User: The target is Protein ApaG, and the binder is a nanobody, numbered sequentially along its chain.

Target: MNTAQLKLQQSIEVKVQPRYLPEHSNEELAEYTFAYTVRIANNSEQSVQLLARHWIITDGNNTIREVEGEGVVGQQPDIMPGESYSYSSGAILSTKTGTMEGSYKMRSFEGVDFNAIIEPFGLVHPNSLQ

Starting nanobody: QVQLQESGGGLVQAGGSLRLSCTYSGQGSIIVAMGWFRQAPGKERETVATISLIDGSTQYADAVKGRFTISRDNAKDTVYLEMNSLKPEDTAVYYCASYSVRKGVNDHLNWGQGTQVTVSS

Co-folded model of the target and the binder:
């Protein structure tokens, strides 16, 4: 990873807010559905485009799944300097707890490919907090 | 698997209005977003409007802002595109699309078959 890639990576802030969706869950079948809202802030001086996502999802039994695909929710947004992009999606776990982490593949308008990092966050059913 | 069915396309005079409908269903899938896309002859398919089924937020292409409105009716499992002040440039095949998640599989995008909208001058 060269200096330009590192500067771009460090300038993209990814924040994720998860929540449990009881109306989309089936506890009898061990289907625990979580929504998560992602905010991607571009603090660099270049416009960037989100090209692809890579998620690593770990459930409460330490089973790991990876999800890769182009875009997010069918979009490859451009994010101008000082702006942010938000979207919501979901995950269905077989356990009441788990974690998600990963990266977005990005490209600056000057043609530099780099990754924006998604720091690990927890997916936690409300009853698991007692 | 998600199933999508569009309706409401047709021929309309410039300045007129149409409403497109897309009924969605799916066993074992959670639909997290819906959208309308369009493709004019000789052009690439482009996003028109999207709506999150999680928080209700919407996004629009610049060319349609202020003229088109995407909305949903959860009771009928239907998403609408209200198209007002139509222009000849809006002539295209309009596609409904869904973005869904399933247990144990990757997220994926599903497409409807499309409905023709023709705006005459």
């Amino acid at each position: 990873m060269n200096t330009a890639q590192l500067k771009l990576q460090q300038s993209i802030e990814v924040k994720v807010q998860p929540r449990y969706l009881p109306e989309h869950s089936n506890e009898e079948l061990a289907e625990y559905t979580f929504a998560y809202t992602v905010r991607i802030a571009n603090n660099s001086e270049q416009s960037v485009q989100l090209l692809a996502r890579h998620w690593i999802i770990t459930d409460g039994n330490n089973t790991i799944r990876e999800v890769e695909g182009e875009g997010v929710v069918g979009q490859q947004p451009d994010i101008m300097p000082g702006e942010s992009y938000s979207y919501s999606s979901g995950a269905i776990l077989s356990t009441k707890t788990g974690t998600m982490e990963g990266s977005y593949k990005m490209r600056s308008f000057e043609g530099v490919d780099f990754n924006a990092i998604i720091e690990p966050f927890g997916l936690v059913h409300p009853n698991s907090l007692q | 698997q998600v199933q999508l069915q569009e309706s409401g396309g047709g021929l309309v005079q410039a300045g007129g209005s149409l409403r497109l409908s897309c009924t969605y269903s799916g066993q074992g899938s959670i639909i997290v977003a819906m959208g309308w896309f369009r493709q004019a002859p000789g052009k690439e398919r482009e996003t028109v409007a999207t709506i999150s089924l999680i928080d209700g937020s919407t996004q629009y292409a610049d060319a349609v802002k202020g003229r088109f409105t995407i909305s949903r009716d959860n009771a009928k499992d239907t998403v609408y595109l209200e198209m007002n002040s139509l222009k000849p440039e809006d002539t295209a095949v309009y596609y409904c699309a869904s973005y869904s998640v399933r247990k144990g599989v990757n997220d994926h995008l599903n497409w409807g078959q499309g409905t023709q909208v023709t705006v005459s001058s």

Expert: All structures and binding effects discussed here are computed predictions, not laboratory measurements.

User: Is I30->F, in the binder's CDR1, enhancing, neutral or detrimental for affinity?

Expert: Enhancing, by prediction, so this becomes the parent, the design the next step builds on. Isoleucine touches the target's H24 and I92, whereas phenylalanine rests against L21, H24, T33 and G90. The broad ring probably covers this patch more fully. Elsewhere, binder K103 gains a hydrogen bond to the backbone of target L29, while binder T47 loses one to target Q75.

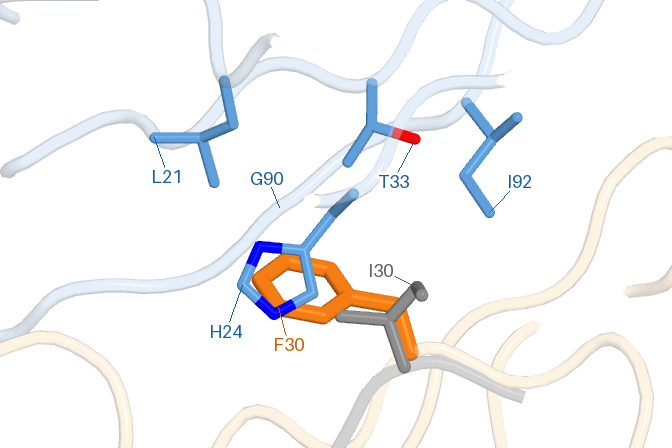
I30->F, with the old side chain gray, the new one orange, and target L21, H24, T33, G90 and I92 blue. Throughout, dashed lines are the polar contacts of just the one model drawn; the text counts only contacts that most of the models share.

User: Say whether F30->I/A33->F hurts or helps binding.

Expert: It hurts predicted binding badly, and the parent stays. The restored isoleucine keeps target H24 and T33 but gives up L21 and G90. Binder F33 presses against target V73, which alanine only grazes, yet binder I54 loses target S88 and S89. Undoing the earlier gain probably contributes, and bulk at 33 may add to the cost.

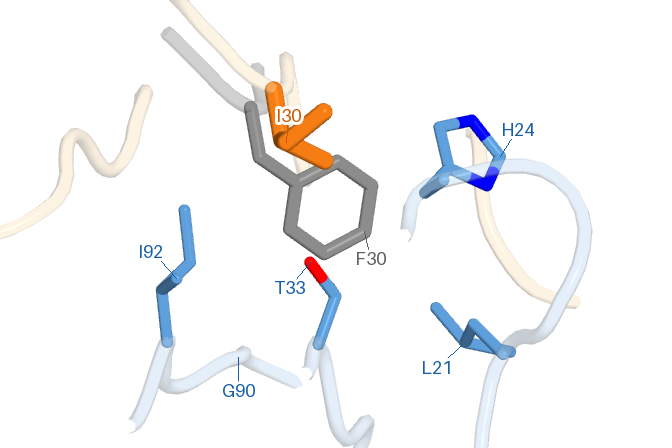
F30->I beside target L21, H24, T33, G90 and I92.

User: Is F30->E something I'd regret ordering?

Expert: Probably; predicted binding gets far worse. No reliable bound arrangement emerges, so there are no new contacts to compare. A carboxylate is plausibly costly to bury where the ring lies against target L21, H24, T33 and G90.

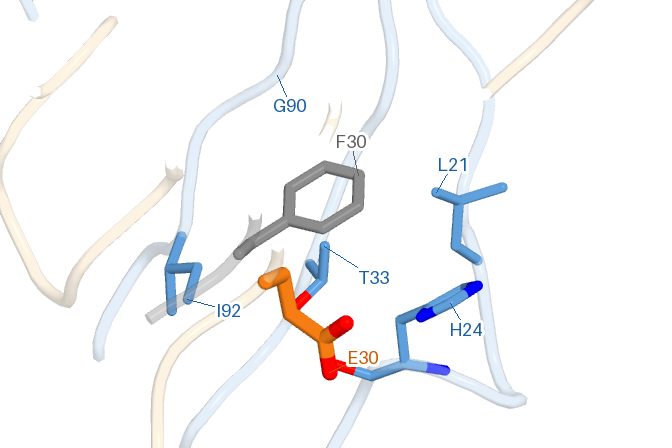
F30->E with target L21, H24, T33, G90 and I92.

User: Does S57->K/D107->E weaken or strengthen the association?

Expert: It strengthens the modelled association, and both mutations carry forward. In CDR3, aspartate only brushes target R53 and V67. Glutamate, one methylene longer, forms a salt bridge with R53 and a hydrogen bond to target S89. In CDR2, S57 has no steady contact and lysine just reaches target S86. The salt bridge seems the likelier cause, though this step doesn't separate the mutations.

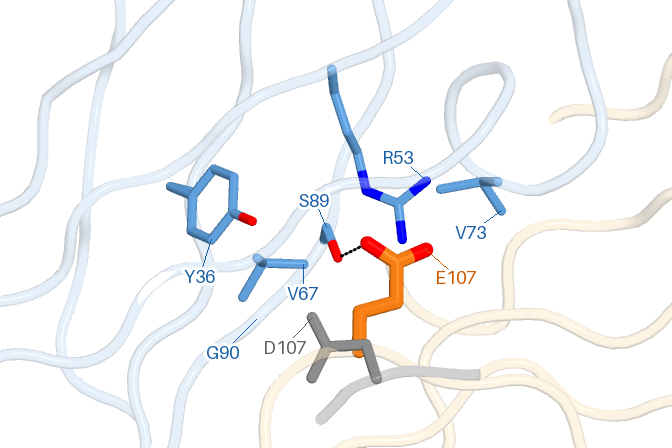
D107->E among target Y36, R53, V67 and S89.

User: Is the I54->H/V101->I variant a weaker or stronger partner?

Expert: Much weaker, the prediction suggests, so neither is kept. Binder I54 lies across target A35, S88 and S89, and histidine loses S89. At binder 101, isoleucine keeps target G90 and I92 but loses valine's contact with A91. A polar ring or a longer branch may fit these strands poorly; either could be responsible.

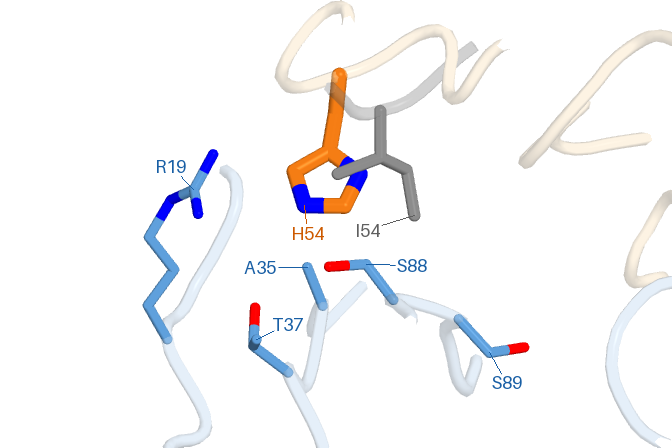
I54->H near target A35, S88 and S89.

User: Were the binder to carry Q59->S/Y99->Q/G104->Y/N106->V, how would it fare?

Expert: It is expected to fare worse than the parent. Serine loses binder Q59's hydrogen bond and packing with target Y85, and valine loses N106's hydrogen bond to the backbone of target E66. Binder 99 still touches target V73. There are gains, as Y104 meets target R65 and hydrogen-bonds to S94 while V106 reaches target I57, but they apparently don't cover the losses.

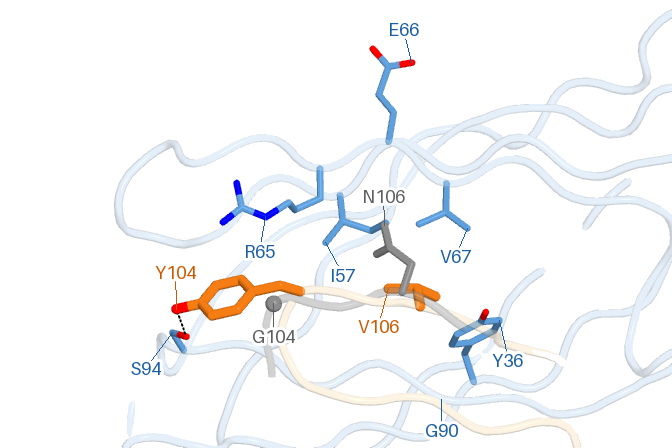
N106->V and G104->Y with target I57, R65, E66, V67 and S94.

User: How would you classify Y99->F/V101->T/N106->G/H108->F: enhancing, neutral or detrimental?

Expert: Enhancing for computed affinity, and all four join the parent. F99 adds target G74 to tyrosine's contact with V73, perhaps sitting closer without the hydroxyl. T101, similar in shape to valine, keeps target G90, A91 and I92. G106 gives up the hydrogen bond to target E66 and most contact with V67, which binder E107 now leans against, possibly using the vacated room. Binder K103 also gains target L93, while neither residue at 108 makes steady contact. No single mutation can take the credit.

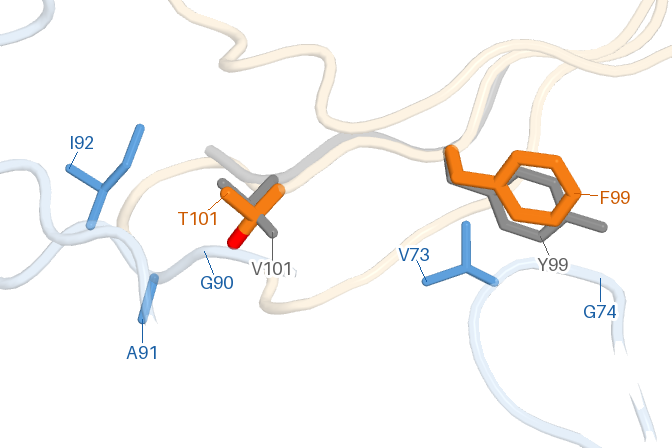
V101->T and Y99->F with target V73, G74, G90, A91 and I92.

User: Does T101->V/R102->A/G104->L/V105->E help or hurt?

Expert: Neither; predicted binding is about the same, and the parent stays. Valine keeps target G90 and I92 but drops A91, and binder F30 loses G90 and I92. Before and after, binder 102 only skims target I92, 104 skims R65, and 105 has no steady partner. Their marginal role may explain why such different side chains are tolerated.

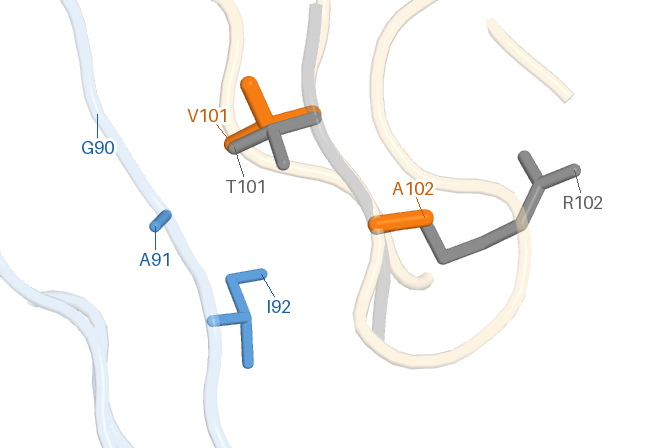
T101->V and R102->A beside target G90, A91 and I92.

User: Would I regret ordering T101->Y, binding-wise?

Expert: Probably; modelled binding gets worse. Tyrosine keeps threonine's contacts with target G90, A91 and I92 and adds I57. However, binder K103 loses target L93, and binder E107 loses a hydrogen bond to target Y36. The large ring may gain its contact by unsettling the rest of CDR3.

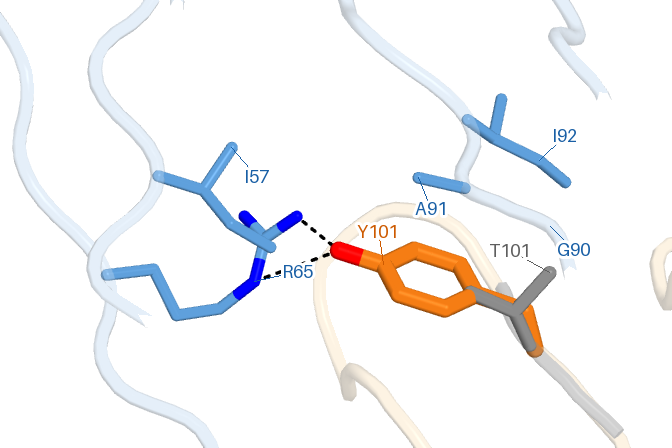
T101->Y among target I57, R65, G90, A91 and I92.

User: Does T50->S/I54->H/F99->W/R102->Y strengthen or weaken the association?

Expert: It greatly weakens the predicted association. Serine loses binder T50's hydrogen bond to target Q75, and histidine keeps only S88 of I54's target partners. Nearby, binder D55 loses its hydrogen bond to S88, and Q59 its packing with target Y85. W99 retains target V73 and G74, and 102 still only grazes I92. CDR3 gains hydrogen bonds involving backbone atoms, but the damage across CDR2 seems to outweigh them.

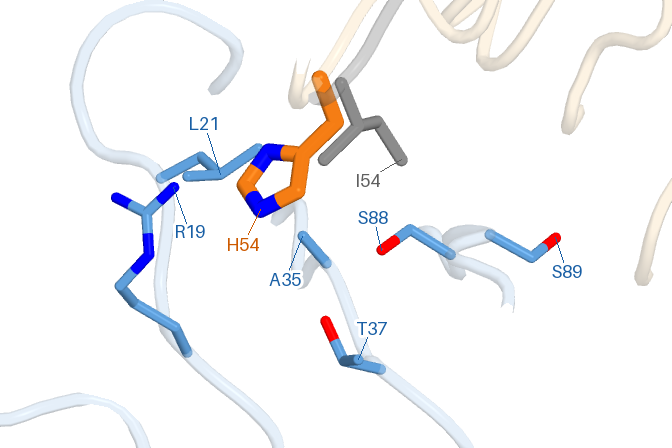
I54->H with target R19, L21, A35, T37, S88 and S89.

User: Is F30->V/T50->A/F99->A/G104->R a stronger or weaker partner?

Expert: Far weaker, it appears from the prediction, which cannot place this binder with confidence. The mutations remove the rings that cover the target's L21 and V73 patches, along with the hydroxyl that bonds to Q75. Those losses are plausible causes, but their shares, and that of the new arginine, are unknown.

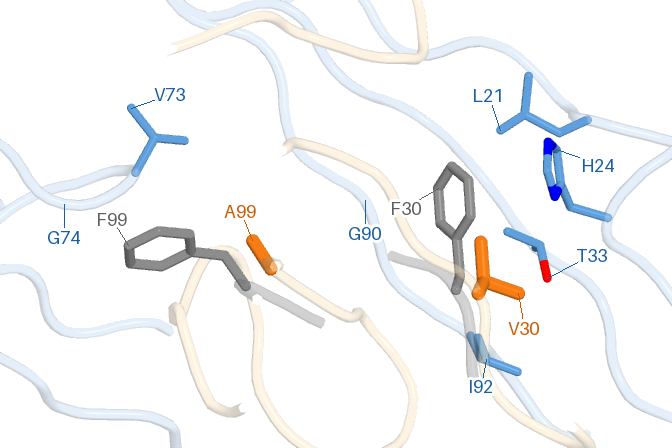
F30->V and F99->A with target L21, H24, T33, V73 and G74.

User: How would a binder carrying A33->W fare against the parent?

Expert: Likely worse, according to the model. Alanine scarcely reaches target V73, while tryptophan covers V73 and G74. Binder F99 loses those same residues and meets target R53 instead, and T101 loses target G90. The two rings seem to compete for one patch.

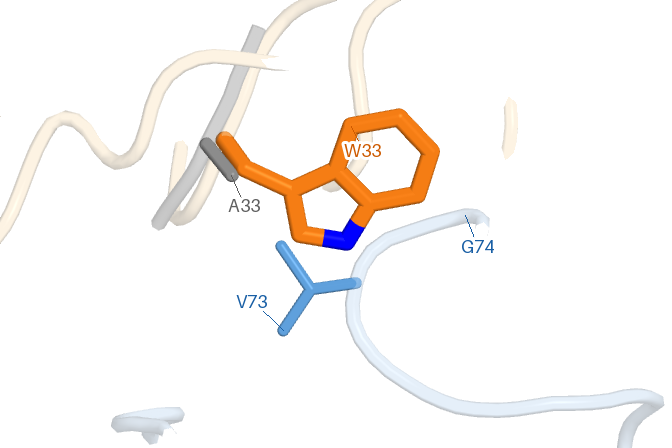
A33->W beside target V73 and G74.

User: Classify the effect of F30->N/F99->N on affinity.

Expert: Detrimental, as predicted. In place of the rings' close packing, N30 only brushes target H24, E31, T33 and I92, and N99 brushes V73 and S89. The binder shifts, bringing its V105 against target W55 and I57 but breaking the hydrogen bond from its T50 to target Q75. Small polar amides probably cannot replace the aromatic surface.

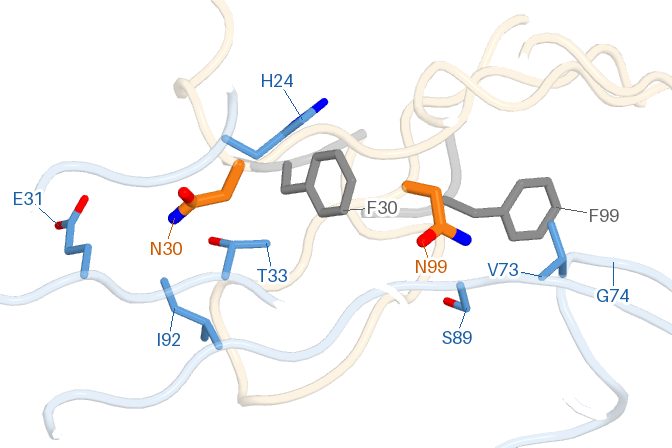
F30->N and F99->N with target H24, E31, T33, V73, S89 and I92.

User: Say whether F99->Q/G104->R helps or hurts.

Expert: It hurts computed binding severely, leaving no trustworthy complex to inspect. Glutamine removes the ring that lies on target V73 and G74, and arginine might be repelled by target R65, which binder G104 grazes. Both explanations are inferences from the parent's structure.

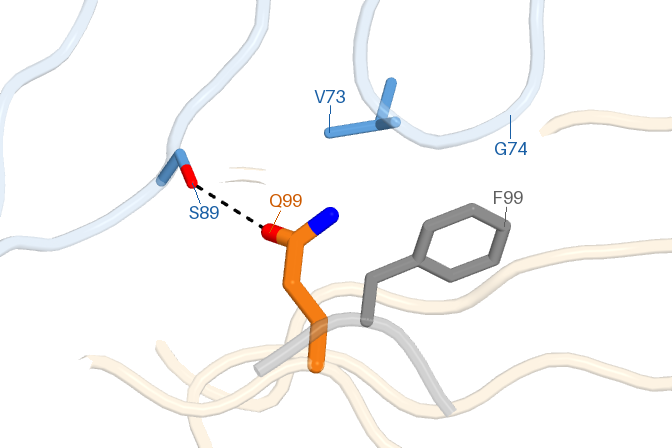
F99->Q near target V73, G74 and S89.

User: Is F30->S an order I'd regret?

Expert: Probably; expected binding gets far worse. Serine hydrogen-bonds to the backbone of target H24 but forfeits the ring's packing against L21, H24, T33, G90 and I92. The binder shifts, its V105 meeting target W55, I57 and V67 while its Q59 and K103 lose hydrogen bonds to target Y85 and L29. A new hydrogen bond seems a poor exchange for so much buried surface.

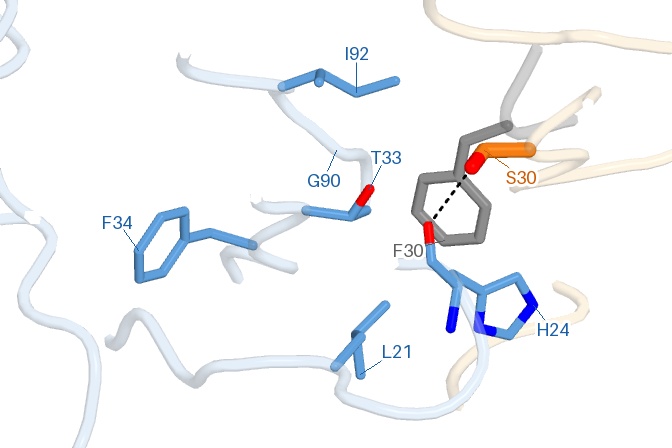
F30->S among target L21, H24, T33, G90 and I92.

User: Which design is best overall, and what does this target want?

Expert: The best carries I30->F/S57->K/Y99->F/V101->T/N106->G/D107->E/H108->F and is predicted to bind far better than the start, with a confidently modelled interface.

Final nanobody: QVQLQESGGGLVQAGGSLRLSCTYSGQGSFIVAMGWFRQAPGKERETVATISLIDGKTQYADAVKGRFTISRDNAKDTVYLEMNSLKPEDTAVYYCASFSTRKGVGEFLNWGQGTQVTVSS

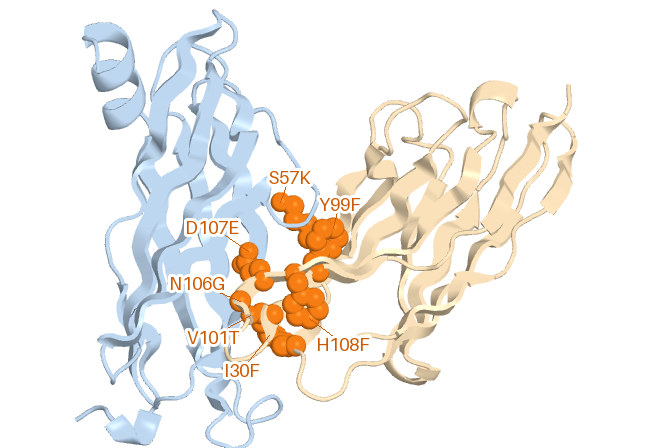
The final complex, with the target pale blue, the binder pale orange and side chains that differ from the start as orange spheres.

The predictions most clearly favor phenylalanine at binder 30, covering target L21, H24, T33, G90 and I92. With support from combined mutations, they also favor phenylalanine at 99 against target V73 and G74, and glutamate at 107 reaching R53. Binder 101 suits a small branched residue, threonine or valine, along target G90 to I92.

In CDR2, the favored design keeps aliphatic I54 over target A35, S88 and S89, with T50, D55 and Q59 hydrogen-bonding to target Q75, S88 and Y85 respectively. Binder K103 lies along target E31 and I92 to S94, although no step varies it or D55.

The predictions disfavor small or polar residues at binder 30 and large rings at 33 or 101. Histidine at 54, amides at 99 and arginine at 104 are also suspect, though each appears only alongside other mutations. Above all, they argue against gaining a new contact at the expense of those its neighbors already make.